# Side-chain substitutions in a nanobody against a Dermacoccus 8-oxo-dGTP diphosphatase

Our target was 8-oxo-dGTP diphosphatase from Dermacoccus.

Target sequence: MTSATPLETCLVLVTRTSDGADEVLLGRKLRGFGRSRVVAPGGKIDAGESAQEAAARELEEETGLRAQTLAPAGVLDFRFSHDALTQDMRAHVFIASDALGAVQDSDEIAGRWVRQDEIPYVEMWPDARHWMPRALAGTLRRALFVYGADGVTLERFEL

Starting nanobody, numbered sequentially along its chain: QVQLVESGGGLVQPGGSLRLSCAASGFIIKYYDMYWVRQAPGKGPEWLSHMEGYSGSTKYTDSVKGRFTISRDNAKNTLYLQMNSLKPDDTAVYYCVAEGGHLVDLYYWGQGTQVTVSS

Computed backbone of the complex, before any changes:
């Protein structure tokens, strides 16, 4: 177990209903050579910034959308082996169901609307299939995800 | 505790070859995405090559494709860059970079090794 304070982050689940289907905005990373995983908008919480402020900022930076409301939708704790390169993280999850604007591609994410019943979990981090449905349903409070030394194998979790 | 130490740089004539090494400690190299990045004086960083964690799949930027080869030796916990057909434009400090991120990207950089291509 590391003794370091977890890196504080945010995630935004932007939702809409379109043609009778509930959707969420997901995207792929576009920077550098990094792996192309499907992710929700989000990022680090800057010094002096609240989680809600970071969520609004990251959403606009990455997608061009402006959230009118950001409803807290849970907290995720990520623990990594002390032999792992990745440090512990905490993510504050928000729902934005009333965002304004049109999705714009950014240097970081190429976003697309995905039906909530077709979320491609196999292309996402292994924790996503456990917490995302609960966050979208409004039933997530806290979750813990423990990863091994490789930083990608989910060894245990507590919902 | 995480360290990345590059070596193998130096002065080489145009058309020559050089092999850079990056000795890693504090983590197991095969699990993580690894990169070679160079920075020439007065320029921004140029991400040259990528080796995917586990699979070992490789990618290269166009400027070095066909001339540079990224590889690793998991038993020695070491990453390599074989550089052939070197040009004066390849003159730069070369860095080994490891990616340890999850929700956000986290990059860990070595100290760098100088490569100078000059007659």
């Amino acid at each position: 177990m590391t003794s370091a304070t977890p890196l504080e982050t945010c995630l935004v689940l932007v939702t809409r209903t379109s043609d009778g289907a509930d959707e969420v905005l997901l995207g792929r990373k576009l920077r550098g050579f990094g792996r192309s995983r499907v992710v929700a908008p989000g990022g680090k919480i800057d010094a002096g910034e609240s989680a809600q402020e970071a969520a609004a900022r990251e959403l606009e930076e990455e997608t061009g959308l402006r959230a009118q409301t950001l409803a807290p939708a849970g907290v995720l704790d990520f623990r990594f082996s002390h032999d792992a390169l990745t440090q512990d993280m905490r993510a504050h999850v928000f729902i934005a169901s009333d965002a304004l604007g049109a999705v714009q591609d950014s240097d970081e994410i190429a976003g697309r609307w995905v039906r909530q019943d077709e979320i491609p979990y196999v292309e996402m981090w292994p924790d996503a299939r456990h917490w995302m449905p609960r966050a979208l349903a409004g039933t997530l409070r806290r979750a813990l995800f423990v990863y091994g030394a490789d930083g990608v194998t989910l060894e245990r979790f507590e919902l | 505790q995480v360290q990345l130490v590059e070596s193998g740089g130096g002065l080489v004539q145009p058309g020559g070859s050089l092999r850079l090494s990056c000795a890693a400690s504090g983590f197991i190299i095969k699990y993580y995405d690894m990169y070679w990045v160079r920075q020439a004086p007065g320029k921004g960083p140029e991400w040259l090559s990528h080796m995917e964690g586990y699979s070992g799949s490789t990618k290269y930027t166009d400027s070095v494709k066909g001339r540079f080869t990224i590889s690793r030796d998991n038993a020695k916990n070491t990453l390599y860059l074989q550089m052939n057909s070197l040009k004066p434009d390849d003159t730069a400090v070369y860095y080994c970079v490891a990616e340890g991120g999850h929700l956000v990207d986290l990059y860990y950089w070595g100290q760098g090794t100088q490569v100078t291509v000059s007659s």

Every structure here was computed, and every verdict on whether binding rose, fell or held was a prediction rather than a measurement.

## Val104 to His

We began in the binder's CDR3 with Val104 to His, which underperformed the starting design in silico. The valine had rested against the target's Thr9, Gly43 and Lys44. With histidine, the model could not place the nanobody reliably, so perhaps a larger, polar ring suited this spot poorly. The starting design remained the incumbent, the one to beat.

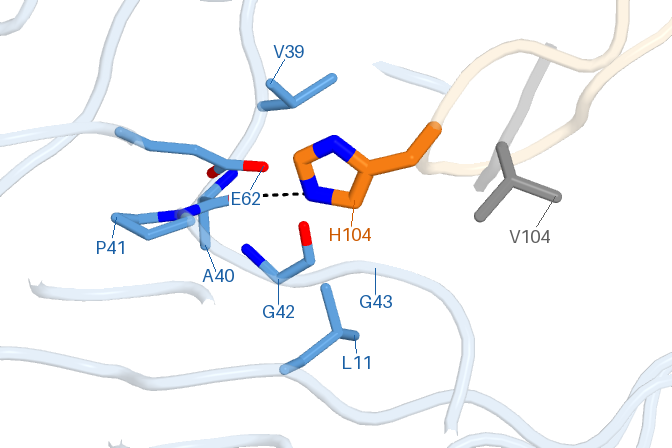
Val104 to His near target Leu11, Val39, Gly43 and Glu62, with the old side chain gray, the new one orange and target residues blue. Here and below, any dashes link polar atoms that lie close in one sampled model; only those that persist from model to model count as bonds in the text.

## Tyr31 to Phe and Gly100 to Asp

Combining Tyr31 to Phe in CDR1 with Gly100 to Asp in CDR3 was predicted to diminish binding sharply. Tyr31 had lain against the target's Ala149 and Asp150, while Gly100 only grazed its Leu85 and Thr86. The variant gave no dependable complex, and we could not separate the missing hydroxyl from the added charge.

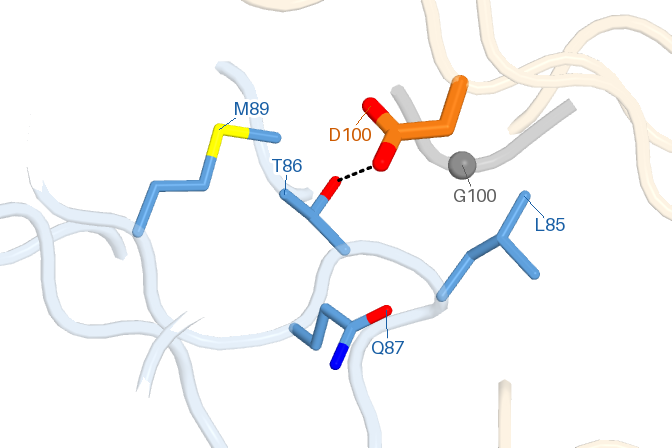
Gly100 to Asp beside target Leu85, Thr86, Gln87 and Met89.

## Met34 to Gln

Met34 to Gln, in CDR1, was computed to be unfavorable. The methionine had made no lasting contact with the target, so contacts did not explain why the docking became uncertain. This position usually faces a nanobody's core, where a polar amide might unsettle the loop.

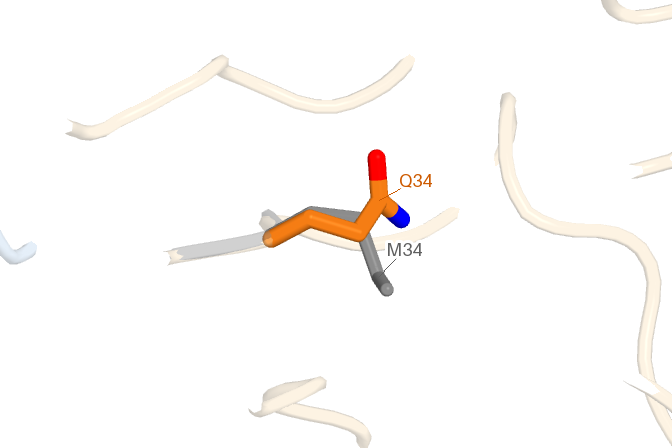
Met34 to Gln, with the variant laid onto the earlier design's pose and no target residue close enough to draw.

## Tyr31 to Val

Tyr31 to Val, on its own, gave a predicted loss. The model settled on no clear binding arrangement. A short, branched side chain probably could not cover the target's Ala149 and Asp150 as the ring had.

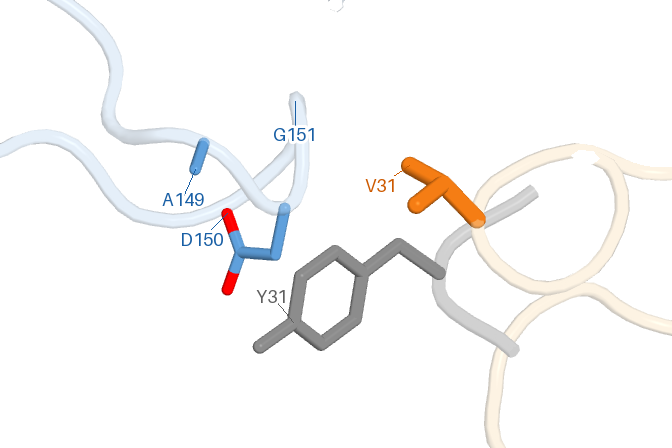
Tyr31 to Val near target Ala149, Asp150 and Gly151.

## His102 to Pro

With His102 to Pro in CDR3, the nanobody was less likely to bind, by the model. The histidine had nestled among the target's Phe78, Phe80, Met89, Trp125 and Tyr147, hydrogen bonding to Asp127 and, through its own backbone, to Trp125. The variant could not be docked with confidence. Proline lacks both the imidazole and a backbone NH, and either absence could have mattered.

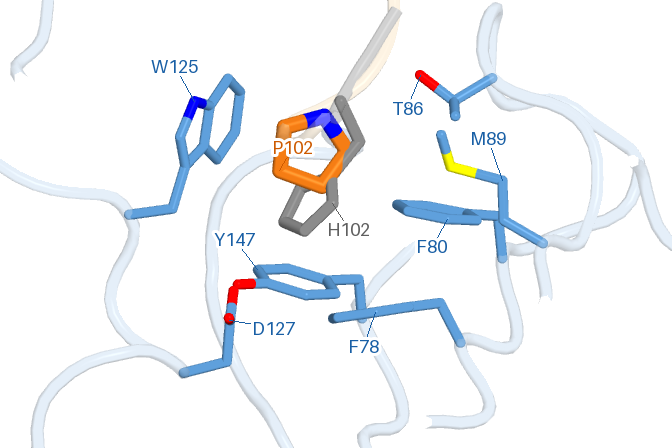
His102 to Pro among target Phe78, Phe80, Met89, Trp125, Asp127 and Tyr147.

## Tyr31 to Leu and Leu106 to Glu

The pair Tyr31 to Leu and Leu106 to Glu underperformed in silico. It removed the ring beside the target's Ala149 and Asp150, and put a charge where CDR3 had touched the target's hydrophobic Met89. Either could have left the pose unresolved, as it was, and the starting design stayed on.

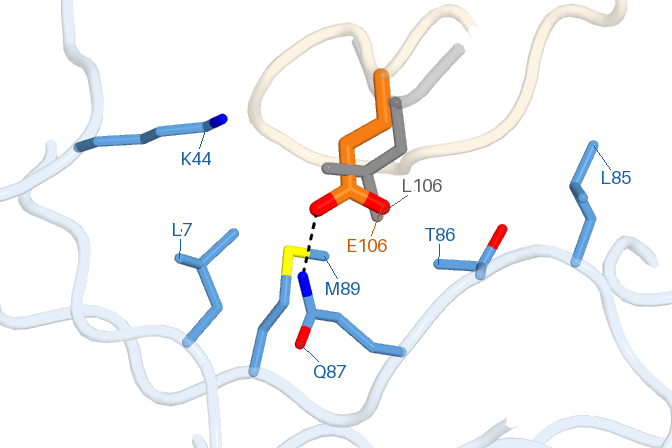
Leu106 to Glu near target Leu7, Lys44, Gln87 and Met89.

## Tyr32 to Val and Leu103 to Tyr

Together, Tyr32 to Val in CDR1 and Leu103 to Tyr in CDR3 were predicted to boost binding, and this variant became the incumbent. Leu103 had touched the target's Leu11 and Phe78. Tyrosine kept both, reached Val39, Trp125 and Asp127, and hydrogen bonded to Asp127 and Trp131. A ring with a polar tip seemed well matched to a greasy pocket with polar partners.

Val32 still met the target's Ala84 and Leu85, but gave up the contact with Asp150 and the hydrogen bonds to the backbone of Leu85 and Ala149. Elsewhere, the binder's Ile28 formed a backbone hydrogen bond with target Asp83, while its Tyr54 left target Asp150. This variant alone could not divide the credit.

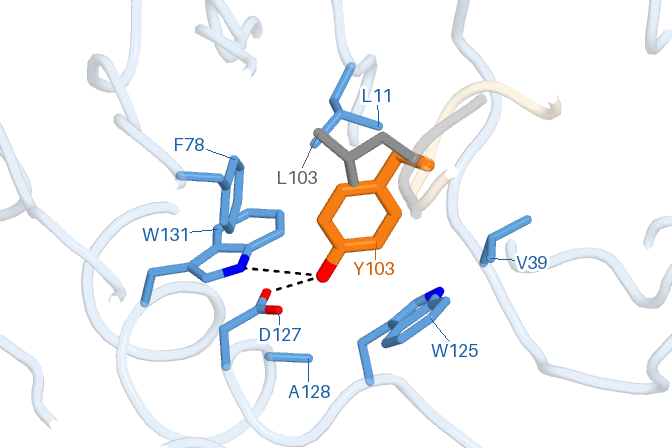
Leu103 to Tyr among target Leu11, Val39, Phe78, Trp125, Asp127 and Trp131.

## Lys59 to Ala and Tyr103 to Trp

Next came Lys59 to Ala in CDR2 with Tyr103 to Trp, a predicted loss against the new incumbent. Alanine still touched the target's Phe33. Tryptophan lay differently from tyrosine, toward the target's Thr9, Cys10, Gly42 and Ala91, without the hydrogen bonds to Asp127 and Trp131. Salt bridges from binder Asp33 to target Arg35 and binder Asp105 to target Arg31 also disappeared. The indole may have been a poor fit, though it was not tested alone.

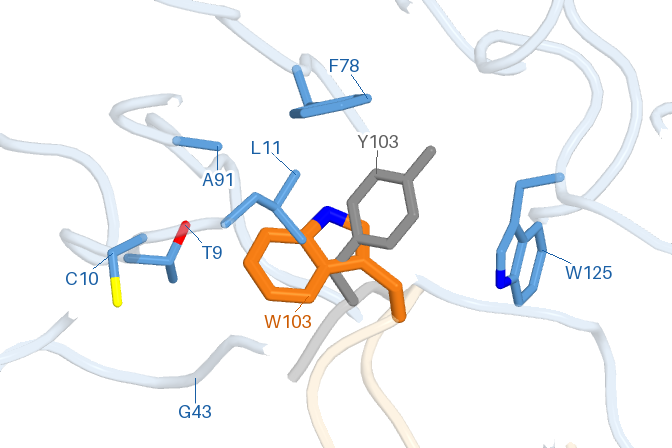
Tyr103 to Trp among target Thr9, Cys10, Leu11, Phe78, Ala91 and Trp125.

## Tyr103 to Leu

Reverting Tyr103 to Leu, with Val32 still in place, was computed to be unfavorable. Leucine found hydrophobic company in the target's Leu11, Phe78, Met89 and Ala91, but could not hydrogen bond to Asp127 or Trp131. This single substitution showed that the model preferred tyrosine here, plausibly for its reach and its hydroxyl, and Tyr103 stayed.

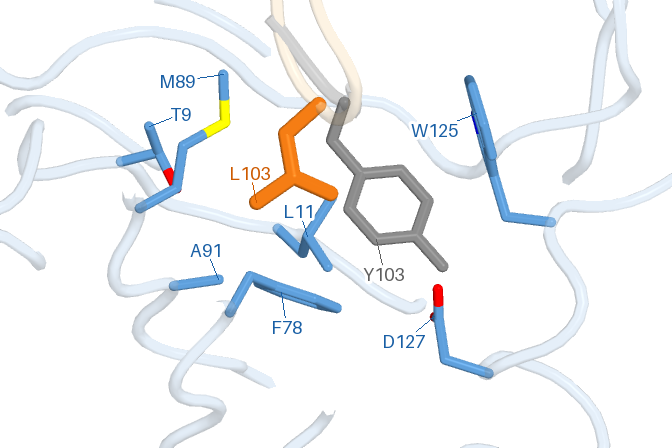
Tyr103 to Leu among target Leu11, Phe78, Met89, Ala91 and Asp127.

## Gly26 to Asn and His102 to Trp

A variant carrying Gly26 to Asn in CDR1 and His102 to Trp was far less likely to bind, by the model. Gly26 had only brushed the target's His82, whereas His102 had been enclosed by its Phe78, Phe80, Met89 and Trp125. No convincing complex emerged. Crowding by tryptophan was one possibility, and losing a flexible glycine was another.

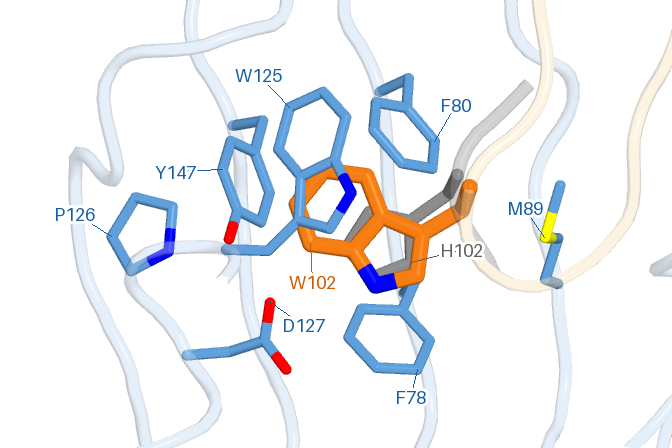
His102 to Trp among target Phe78, Phe80, Met89, Trp125, Asp127 and Tyr147.

## Gly101 to Val and Leu106 to Phe

Gly101 to Val with Leu106 to Phe, both in CDR3, produced a large predicted loss. The glycine's backbone had hydrogen bonded to the target's Thr86, and the leucine had skimmed its Leu7, Lys44, Gln87 and Met89. The model could not position this variant with any certainty. Added bulk at either site might have kept the loop from seating.

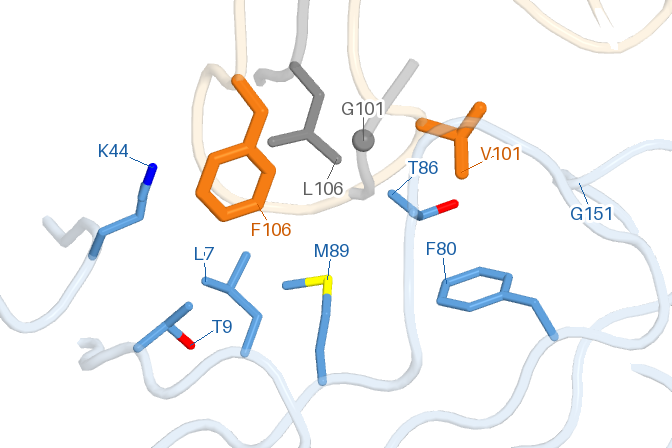
Leu106 to Phe and Gly101 to Val near target Leu7, Lys44, Phe80, Thr86 and Met89.

## Val32 to Tyr and Tyr54 to Arg

Val32 to Tyr, combined with Tyr54 to Arg in CDR2, outperformed the incumbent in silico and replaced it. The restored tyrosine kept valine's contacts with the target's Ala84 and Leu85, added Phe33 and Asp150, and hydrogen bonded to the backbone of Leu85, Ala149 and Gly151. Tyr54 had had no consistent partner in the incumbent, but arginine formed a salt bridge with the target's Asp150.

The binder's Gly101 also gained a backbone hydrogen bond to target Leu85, and its Glu99 met target Gly32 and Phe33, although its Ile28 left target Asp83. Both substitutions made chemical sense, but neither was isolated.

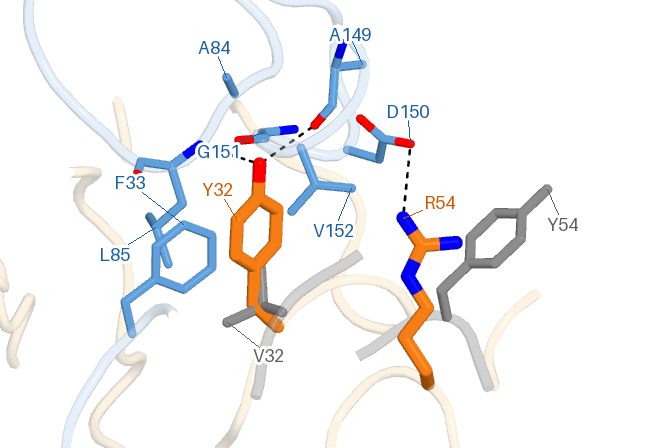
Val32 to Tyr and Tyr54 to Arg near target Phe33, Leu85, Ala149, Asp150 and Gly151.

## Gly101 to Arg and Asp105 to Gln

Gly101 to Arg together with Asp105 to Gln was predicted to diminish binding. Arginine reached the target's Trp125, but the backbone hydrogen bond at that position moved from target Leu85 to Thr86. Glutamine hydrogen bonded to the target's Arg31, giving up aspartate's salt bridge with Lys29 and its bond to the Phe33 backbone. A neutral amide probably served this basic patch less well, although a shifted loop could equally have been responsible.

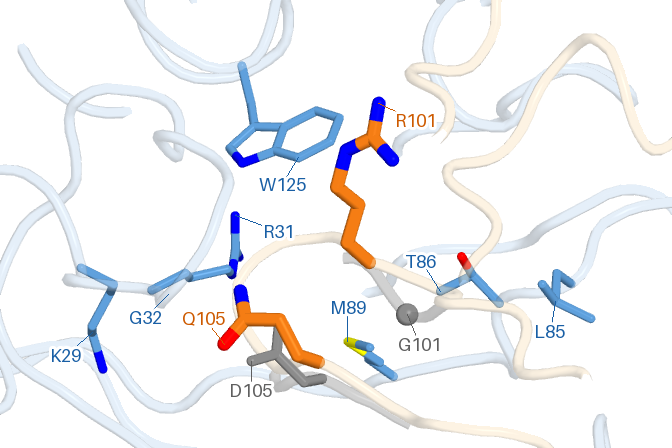
Asp105 to Gln and Gly101 to Arg near target Lys29, Arg31, Leu85, Thr86 and Trp125.

## His102 to Tyr

His102 to Tyr underperformed by a wide margin in silico. The local contacts did not explain this: tyrosine kept the same target neighbors, retained the hydrogen bond to Asp127 and added one to Tyr147. Farther away, the binder's Tyr31 lost target Ala149, and its Tyr32 lost target Phe33 and Gly151. The longer ring may have nudged the whole nanobody, a reminder that an extra hydrogen bond need not mean a predicted gain.

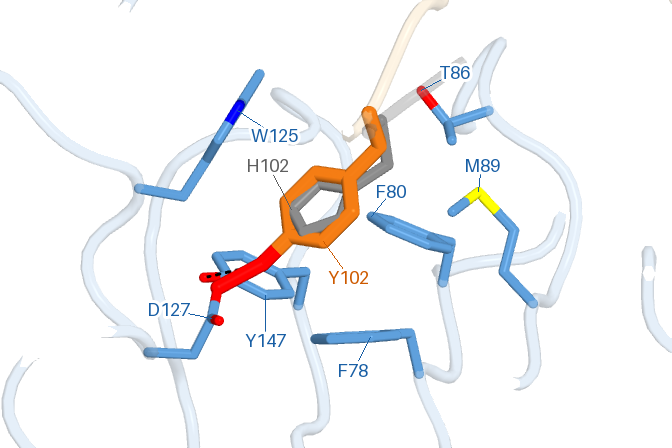
His102 to Tyr among target Phe78, Phe80, Met89, Trp125, Asp127 and Tyr147.

## Tyr31 to Lys and Gly101 to Tyr

Pairing Tyr31 to Lys with Gly101 to Tyr was computed to be strongly unfavorable. The incumbent had held the target's Ala149 and Asp150 with Tyr31, and its Leu85 with the Gly101 backbone. Lysine might have been expected to suit Asp150, but no trustworthy pose appeared, and the two effects could not be untangled.

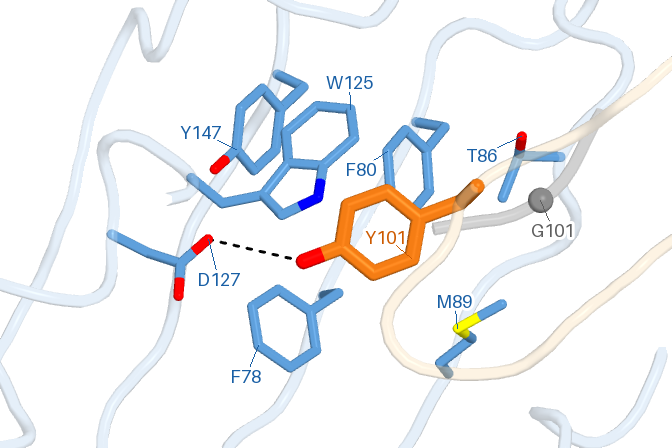
Gly101 to Tyr near target Phe80, Thr86, Met89, Trp125 and Tyr147.

## Ile28 to Thr and Tyr103 to Leu

Ile28 to Thr in CDR1, with Tyr103 to Leu, left the nanobody less likely to bind, by the model. Ile28 had made only glancing contact with the target's Asp83 and Ala149, and threonine made none that persisted. Leucine kept the target's Leu11 and Phe78 but lost Trp125 and the hydrogen bond to Asp127. That agreed with the earlier reversion, though threonine may have contributed.

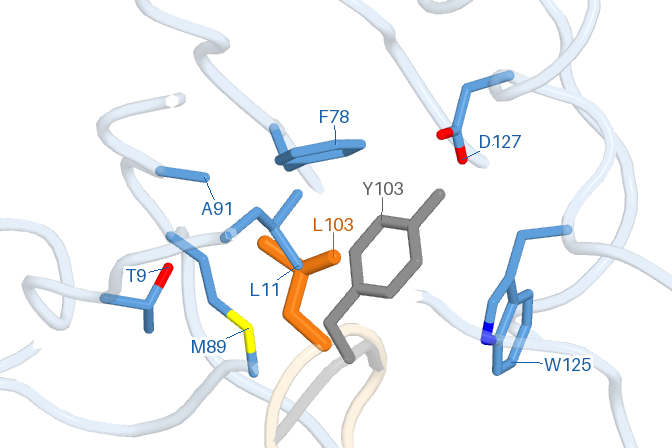
Tyr103 to Leu near target Leu11, Phe78, Ala91, Trp125 and Asp127.

## Gly101 to His

By itself, Gly101 to His was predicted to diminish binding greatly. Histidine touched the target's Trp125, but the backbone hydrogen bond to Leu85 was gone, as was the salt bridge from binder Asp33 to target Arg35. Every variant with a side chain at position 101 had been a predicted loss, suggesting that glycine let the loop lie close to the target.

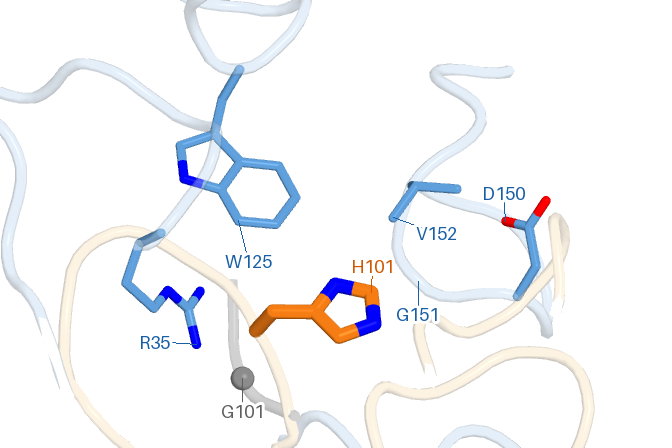
Gly101 to His near target Arg35, Trp125, Asp150 and Gly151, with the old binder laid onto the new pose.

## Phe27 to Tyr

Phe27 to Tyr, in CDR1, brought a predicted gain and became the incumbent. Both rings leaned on the target's Leu85, and the hydroxyl found no new target partner, so the contacts left this result unexplained.

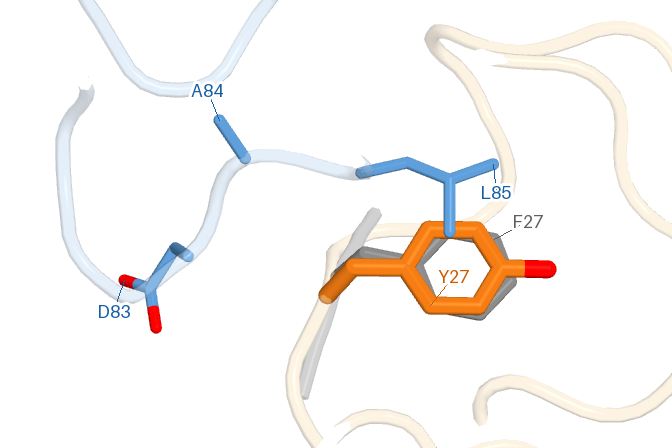
Phe27 to Tyr beside target Asp83, Ala84 and Leu85.

## What the predictions favored for this target

That last variant was the best overall. It differed from the start by Phe27 to Tyr, Tyr54 to Arg and Leu103 to Tyr, and it far outperformed the starting design in silico, with a confidently modelled interface.

Final sequence: QVQLVESGGGLVQPGGSLRLSCAASGYIIKYYDMYWVRQAPGKGPEWLSHMEGRSGSTKYTDSVKGRFTISRDNAKNTLYLQMNSLKPDDTAVYYCVAEGGHYVDLYYWGQGTQVTVSS

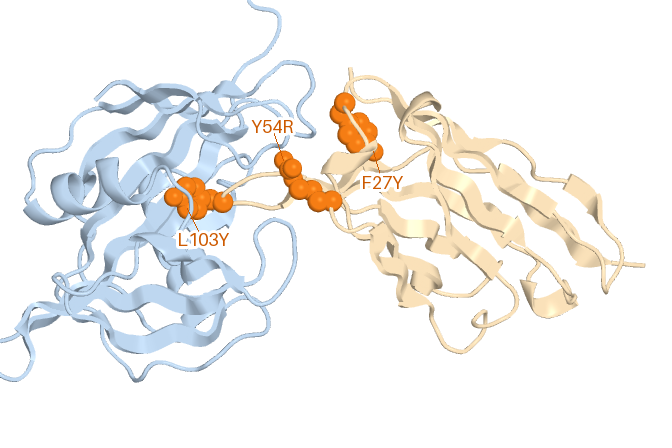
The whole final complex, with the target pale blue, the binder pale orange and the side chains that differ from the start as orange spheres.

The predictions favored a CDR3 fitted closely into the target's hydrophobic pocket. On the binder, that meant glycine at 101 for a close backbone approach, histidine at 102, and tyrosine at 103, with both rings hydrogen bonding to target Asp127. Beside them, aliphatic Val104 and Leu106 lay against target Met89.

Around the pocket, the favored design surrounded the target's Leu85 with binder tyrosines 27, 32 and 108, and covered the target's Ala149 and Asp150 with Tyr31. It also matched charges: binder Arg54 faced target Asp150, binder Asp105 faced target Lys29, and binder Asp33, Glu52 and Glu99 faced target Arg35. None of these pairings was tested in isolation.

The predictions argued against any of the side chains tried at binder position 101, proline or larger rings at 102, leucine at 103, histidine at 104, valine at 31 and glutamine at 34. Tryptophan at 103 and the replacements at 100, 105 and 106 looked unpromising too, but were seen only alongside other substitutions.